The target is a DUF306 domain-containing protein from Neisseria, or possibly one domain of it. Its site is an extended stretch of strand and loop with a helical surface alongside. The binder is a 74-residue minibinder. All structures and outcomes here are computed, not measured.

Target sequence: MKKALPLLVATLLPACSTSIPPTGLTGVWQVQEVGQISPENLTTIEFESNEHRFYTRGGCNNMFGKYREHKGTLKMFDTITTLKACKSSLMNLDDRLSAAFENTASYQISGQHLEIRNAQGQILIKAIKAADK

Starting binder: MIKVVKNPDGTFNILDKDGRVLRKNIPKEEFKKLMKEKYGMSPQQIERFLKAAKKGAILVIEDDGDLYIVFLSN

The predicted pose of the binder on its target:
């Protein structure tokens, strides 16, 4: 009588490759504040590291351009923005975002939190890493 | 597609996609009227472009009427 070999069950629960939060800017951030104003809508900034581009869903306009960063410095430049008309509060948010991008000098990441500052060290943008929800 | 460029003297040029000049040295008030009447721009859209143009931005108008402000770095 031939014995059936028992199936070796190595239950490797996949260590889901733990998504260690990136130590850099790469990824999508939900904007919590721009110049101490909280967006009334979902406002996001994506930093894409392969070509060093950024993409923003603003108040009612999208903004995109280039960035460079080195050891916590940040410059955002060559910005293109749509010019849609909508209600004033959303257009004011677009203006605040454009002004913030123009004046970036540095960023800091602490856990899931991003702060972007001007050359004087004043916070221009606070954001949190966008979750898969 | 056309491009709108502000000149140093405060007038505006309109260029085609290849950079050929379609209109030259349009005075600011005539330019605002043209943008409103031909391209349907609101006063708020015109003002946002005029602010950006002081910093060297250009306006791009696509064939479908979509509007873009483009900032070019030095």
């Amino acid at each position: 009588m031939k014995k059936a070999l028992p199936l070796l069950v190595a239950t490797l629960l996949p260590a889901c490759s733990t998504s260690i939060p990136p130590t850099g800017l790469t990824g999508v951030w939900q904007v919590q504040e721009v110049g101490q104003i909280s967006p009334e809508n979902l406002t996001t900034i994506e930093f894409e590291s392969n070509e060093h581009r950024f993409y923003t869903r603003g108040g009612c306009n999208n903004m995109f351009g280039k960035y460079r960063e080195h050891k916590g410095t940040l410059k955002m430049f060559d910005t293109i923005t749509t010019l849609k008309a909508c209600k004033s509060s959303l257009m004011n948010l677009d203006d605040r975002l454009s002004a913030a991008f123009e004046n970036t000098a540095s960023y800091q990441i602490s856990g899931q939190h991003l702060e972007i500052r001007n050359a004087q060290g004043q916070i221009l943008i606070k954001a949190i890493k966008a979750a898969d929800k | 597609m056309i491009k709108v460029v502000k000149n140093p003297d405060g007038t505006f040029n309109i260029l085609d996609k290849d950079g050929r000049v379609l209109r030259k040295n349009i005075p600011k008030e005539e330019f605002k009227k043209l943008m409103k009447e031909k391209y349907g721009m609101s006063p708020q859209q015109i003002e946002r472009f005029l602010k950006a143009a002081k910093k060297g931005a250009i306006l791009v108008i696509e064939d479908d009427g979509d509007l873009y402000i483009v900032f070019l770095s030095n």

The binder's fourth strand and the following loop form backbone hydrogen bonds with target T79, T81 and L83, while its second helix reaches target M91, D95 and E102. Residues numbered above 74 always belong to the target, and every change is to the binder. Each variant is compared with the baseline, the best design so far.

What does Y68→E do on the fourth strand?

Result: It comes out far behind in the prediction. Tyrosine rests against target I80 and T82, which glutamate only grazes. A charged side chain is probably poor cover for this largely nonpolar patch.

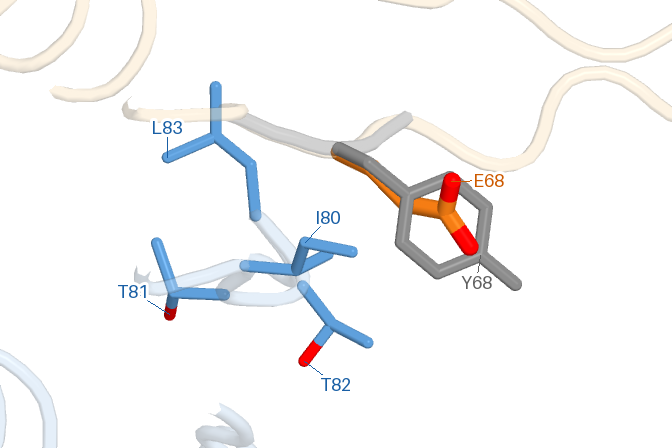
Y68→E beside target I80, T81, T82 and L83, with the old side chain gray, the new one orange and target residues blue. Dashes in these pictures mark polar contacts in a single prediction; the description keeps to bonds found in a majority of the models.

How does R48→H + L67→I fare?

Result: The pair falls far behind. On the helix, histidine trades arginine's salt bridge with target D95 for a hydrogen bond. On the strand, isoleucine keeps leucine's contacts with L83. The lost charge pairing or the newly branched shape could be responsible.

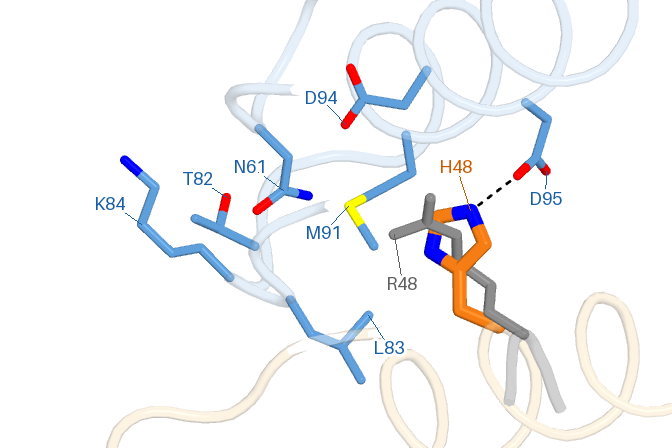
R48→H with target L83, M91, D94 and D95.

What about S42→T + Q45→E?

Result: The prediction puts this variant far behind. Loop position 42 loses a faint touch on target A85. In the helix, Q45 hydrogen-bonds to the backbone of L83, whereas glutamate loses that bond and its contact with A85. Glutamate's lack of a donor group may matter, though neither change is tested alone.

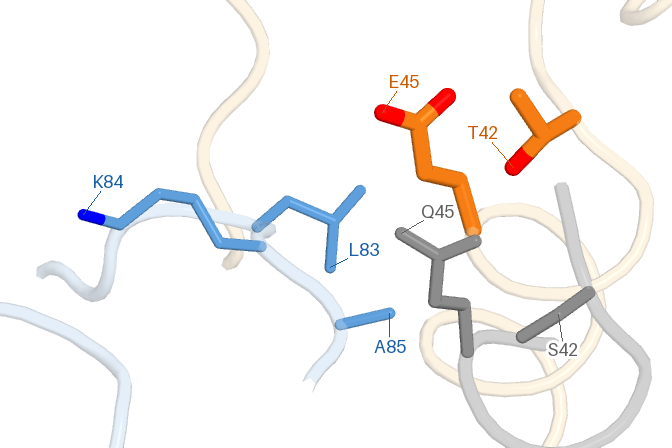
S42→T + Q45→E near target L83, K84 and A85.

What happens with R48→F + F71→N?

Result: It comes out about level, so the baseline stays. Phenylalanine spreads over target T81, L83, D94 and D95, and binder K51 takes over the salt bridge to D95. In the loop, asparagine keeps the backbone bond to T79 but no longer packs against it. Gains and losses may cancel.

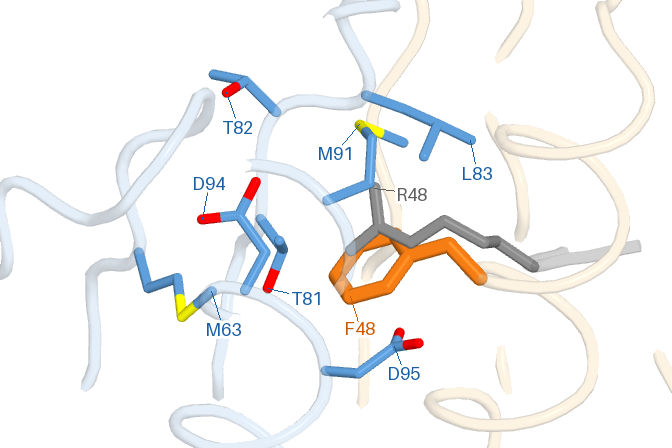
R48→F among target T81, L83, D94 and D95.

Does L67→M make a difference?

Result: The prediction barely moves, and leucine stays. Methionine has the same backbone bond and side-chain contact with target L83, suggesting that either flexible, nonpolar residue serves.

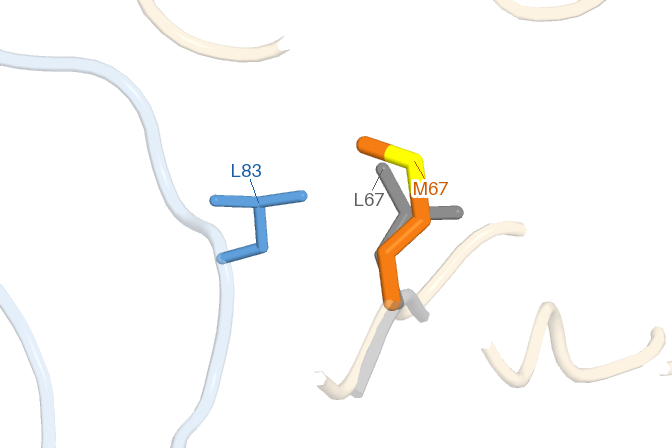
L67→M next to target L83.

Where does I69→T + S73→Y land?

Result: It lands far behind, with no reliable placement on the target. In the baseline, I69 lies against target T81 and L83, and loop residue S73 hydrogen-bonds to D78. Threonine offers less nonpolar surface and tyrosine needs much more room, so either could disturb the pairing.

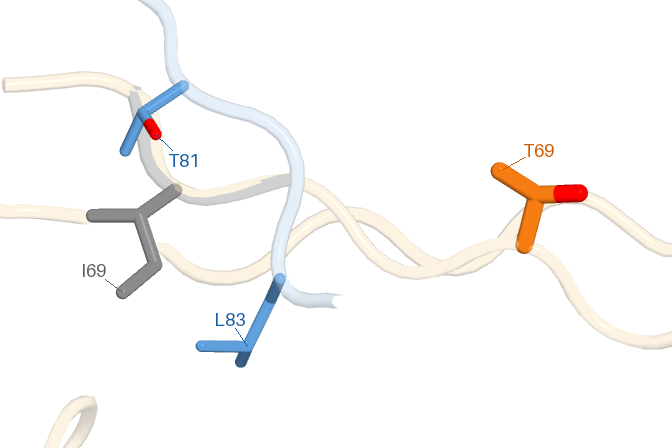
I69→T near target T81 and L83, with the variant laid onto the earlier design's pose.

What does K55→Q do on the second helix?

Result: It comes out ahead in the prediction and becomes the baseline. Lysine's salt bridge with target E102 disappears, and glutamine only brushes A99, E102 and N103. Elsewhere, binder K51 pairs with D95, R48 packs against D95, and F71 reaches S98. The helix may settle better without the lysine, so a salt bridge is not automatically worth keeping.

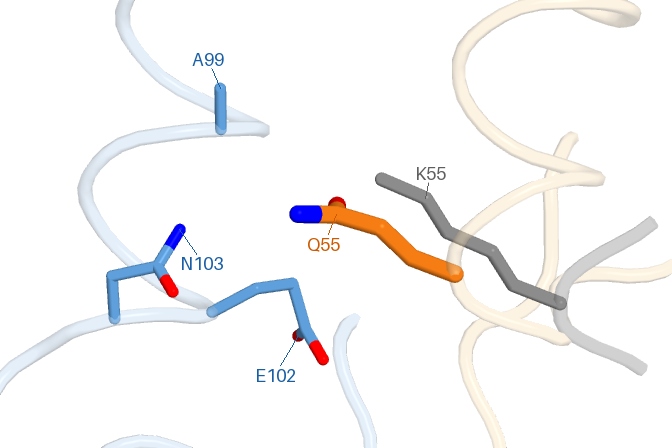
K55→Q facing target A99, E102 and N103.

How does R48→F + F71→W compare?

Result: This pair moves ahead, and both changes are carried forward. F48 lies across target L83, D94, D95 and S98, giving up arginine's contact with M91. W71 keeps the old contacts with T79, S98 and E102 and adds T81. Broad rings plausibly fill the space between the target's strand and helix, though the credit cannot be split.

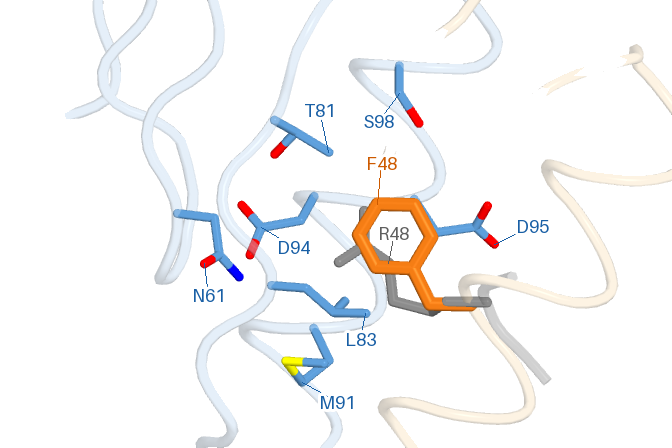
R48→F among target L83, M91, D94, D95 and S98.

What comes of W71→K?

Result: Lysine finishes behind the baseline. It forms a salt bridge with target E102 but stops packing against T79, T81 and S98. The charge pair apparently cannot replace the ring's coverage.

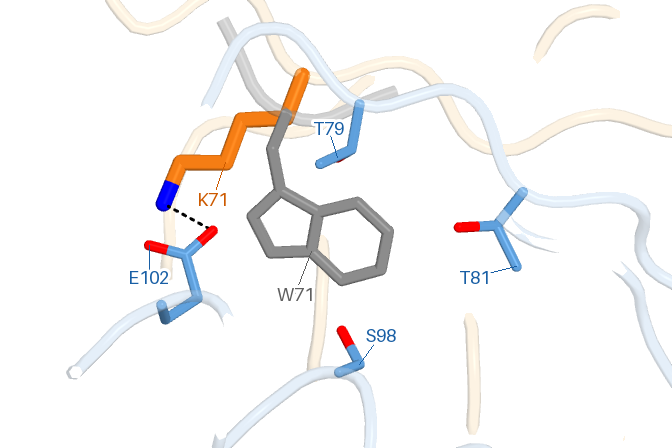
W71→K with target T79, T81, S98 and E102.

And W71→E?

Result: The variant drops far behind, and its position on the target becomes uncertain. Glutamate removes the ring and would put a negative charge near target E102, which may explain why it fares worse than lysine.

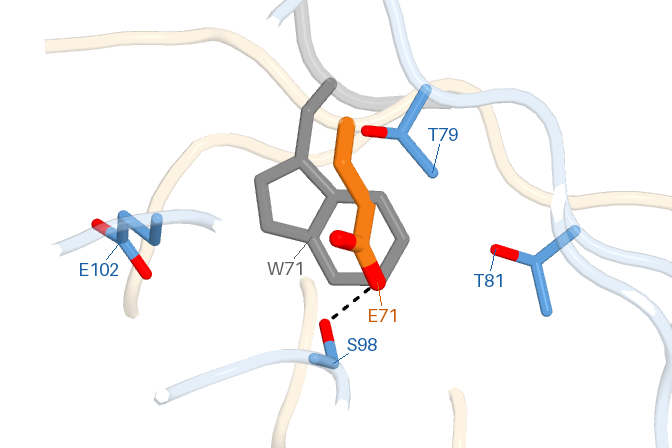
W71→E with target T79, T81, S98 and E102.

What is the effect of L59→I + V70→A?

Result: Together they come out far behind. Position 59, on the third strand, loses a marginal contact with target L83. On the fourth, V70 sits against I80, which the shorter alanine hardly reaches. Thinner packing is a plausible cause, but an effect of I59 on the binder's fold cannot be excluded.

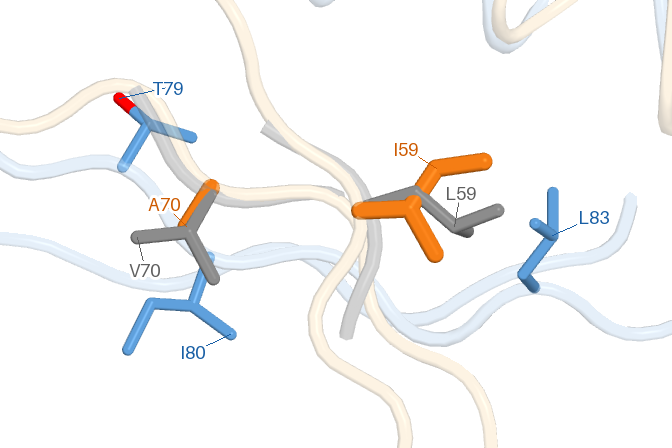
L59→I + V70→A near target T79, I80 and L83.

How about Q44→L + I69→M?

Result: The prediction places it behind. Leucine on the helix still meets target S88 and M91 but cannot make glutamine's hydrogen bond to S88. Methionine keeps isoleucine's strand contacts, while binder Y68 slips off I80. Either change could have shifted the fit.

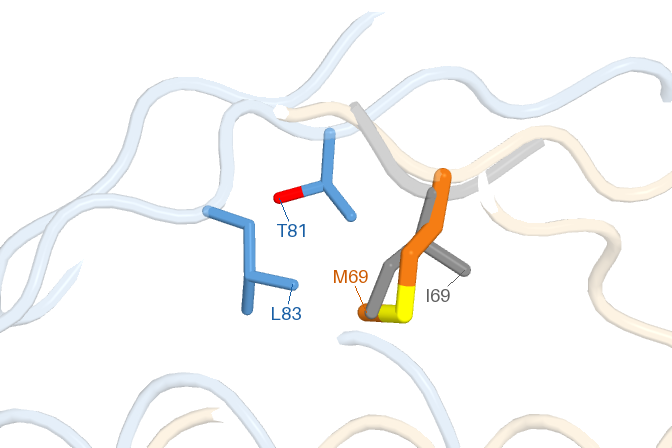
I69→M beside target T81 and L83.

What does F48→D + K51→L do to the helix's contacts?

Result: It trails far behind, without a dependable docked arrangement. Aspartate would replace a ring with a negative charge beside target D94 and D95, while leucine removes the salt bridge to D95. Both seem ill suited to this acidic patch.

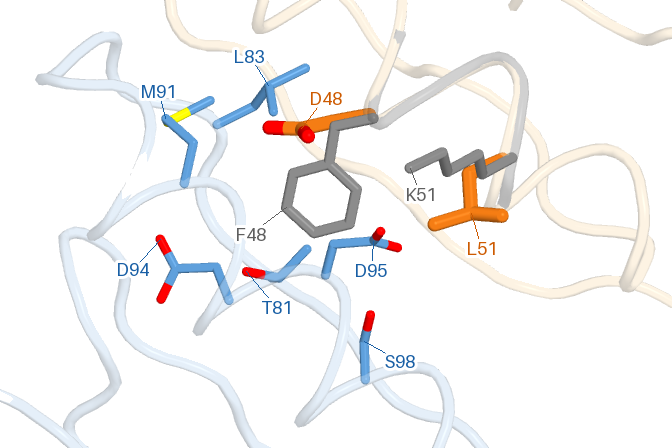
F48→D + K51→L near target L83, D94 and D95, with the variant laid onto the earlier design's pose.

What happens with S42→W?

Result: It comes out roughly even and is not kept. Tryptophan rests on target A85, which serine only skims, while binder Q44 moves its hydrogen bond from S88 to the backbone of C86. Extra contact at this edge seems to add little.

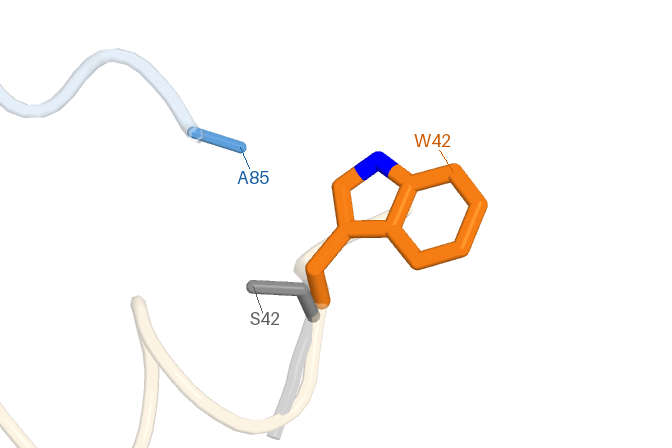
S42→W next to target A85.

How does F48→L fare?

Result: Leucine comes out far behind, and the complex cannot be modelled with confidence. Phenylalanine spans target L83, D94, D95 and S98. Since the long arginine also docks here, reach and shape may matter more than nonpolar character alone.

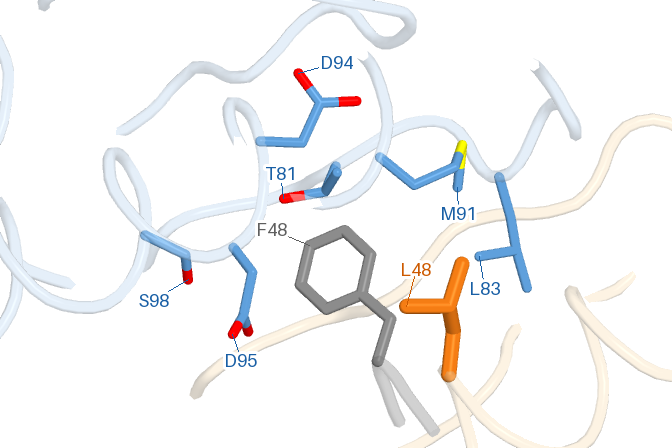
F48→L among target L83, D94, D95 and S98.

What about I69→H?

Result: The prediction leaves it far behind, with no clear binding arrangement. Isoleucine packs against target T81 and L83 in the middle of the paired strands, where a rigid, polar ring probably fits poorly.

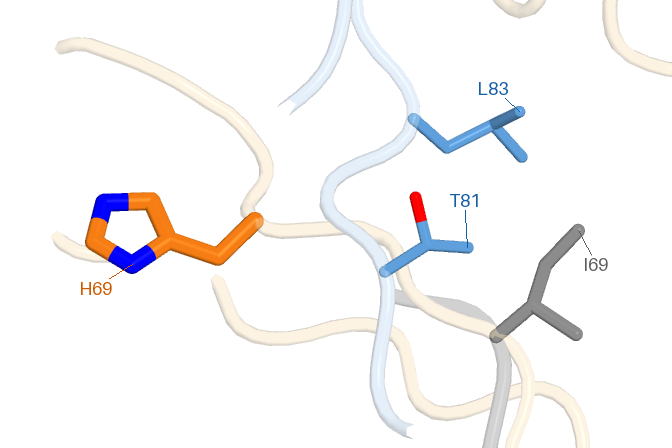
I69→H near target T81 and L83, with the variant laid onto the earlier design's pose.

Where does Q44→F + Q55→E land?

Result: This combination ends up far behind. Phenylalanine still touches target S88 and M91 but lacks the hydrogen bond to S88. Glutamate loses glutamine's contact with E102, perhaps through charge repulsion. Their separate costs are unknown.

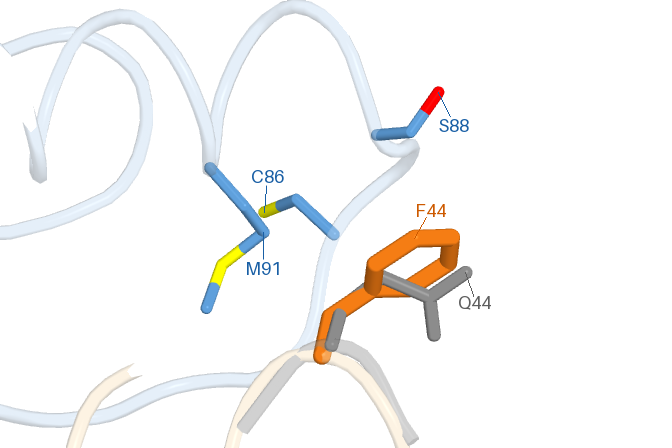
Q44→F with target C86, S88 and M91.

Does Y68→F make a difference?

Result: The two come out about level, and tyrosine stays. Phenylalanine covers target I80 and T82 just as tyrosine does. Given the glutamate result, the ring appears to matter and the hydroxyl very little.

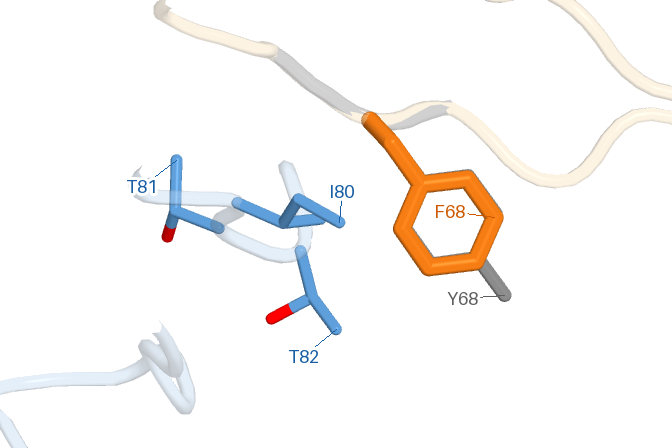
Y68→F beside target I80, T81 and T82.

The best design overall carries R48→F + K55→Q + F71→W. It comes out far ahead of the start in the prediction, with a confidently modelled interface.

Final binder: MIKVVKNPDGTFNILDKDGRVLRKNIPKEEFKKLMKEKYGMSPQQIEFFLKAAKQGAILVIEDDGDLYIVWLSN

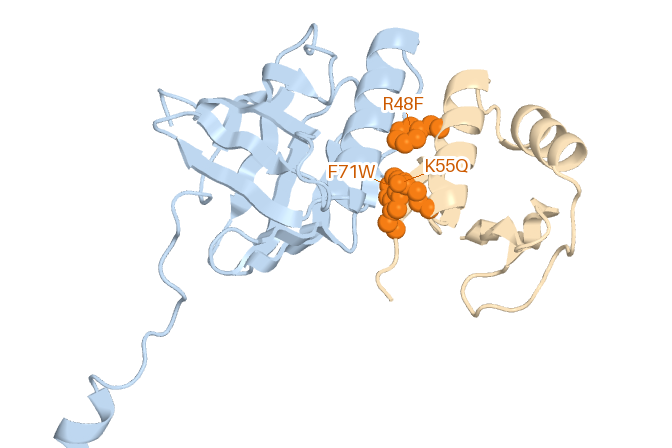
The final complex, with the target pale blue, the binder pale orange and the side chains that differ from the start as orange spheres.

For this target, the predictions favor a binder strand that pairs with target T79, T81 and L83 and covers that stretch with nonpolar side chains. That means leucine or methionine at binder position 67, an aromatic ring at 68 and isoleucine at 69. They also favor broad rings toward the target's helix, with phenylalanine at 48 and tryptophan at 71, and neutral glutamine over lysine at 55.

The best design also keeps V70 against target I80, K51 paired with D95, and hydrogen bonds from Q44, Q45 and S73 to S88, L83 and D78. Support for these is less direct, since they are only changed in pairs.

The predictions argue against glutamate at 68 or 71, lysine at 71, leucine at 48 and histidine at 69. More broadly, they suggest avoiding negative charge near target D94, D95 and E102, and not giving up a well-placed ring just to gain a salt bridge.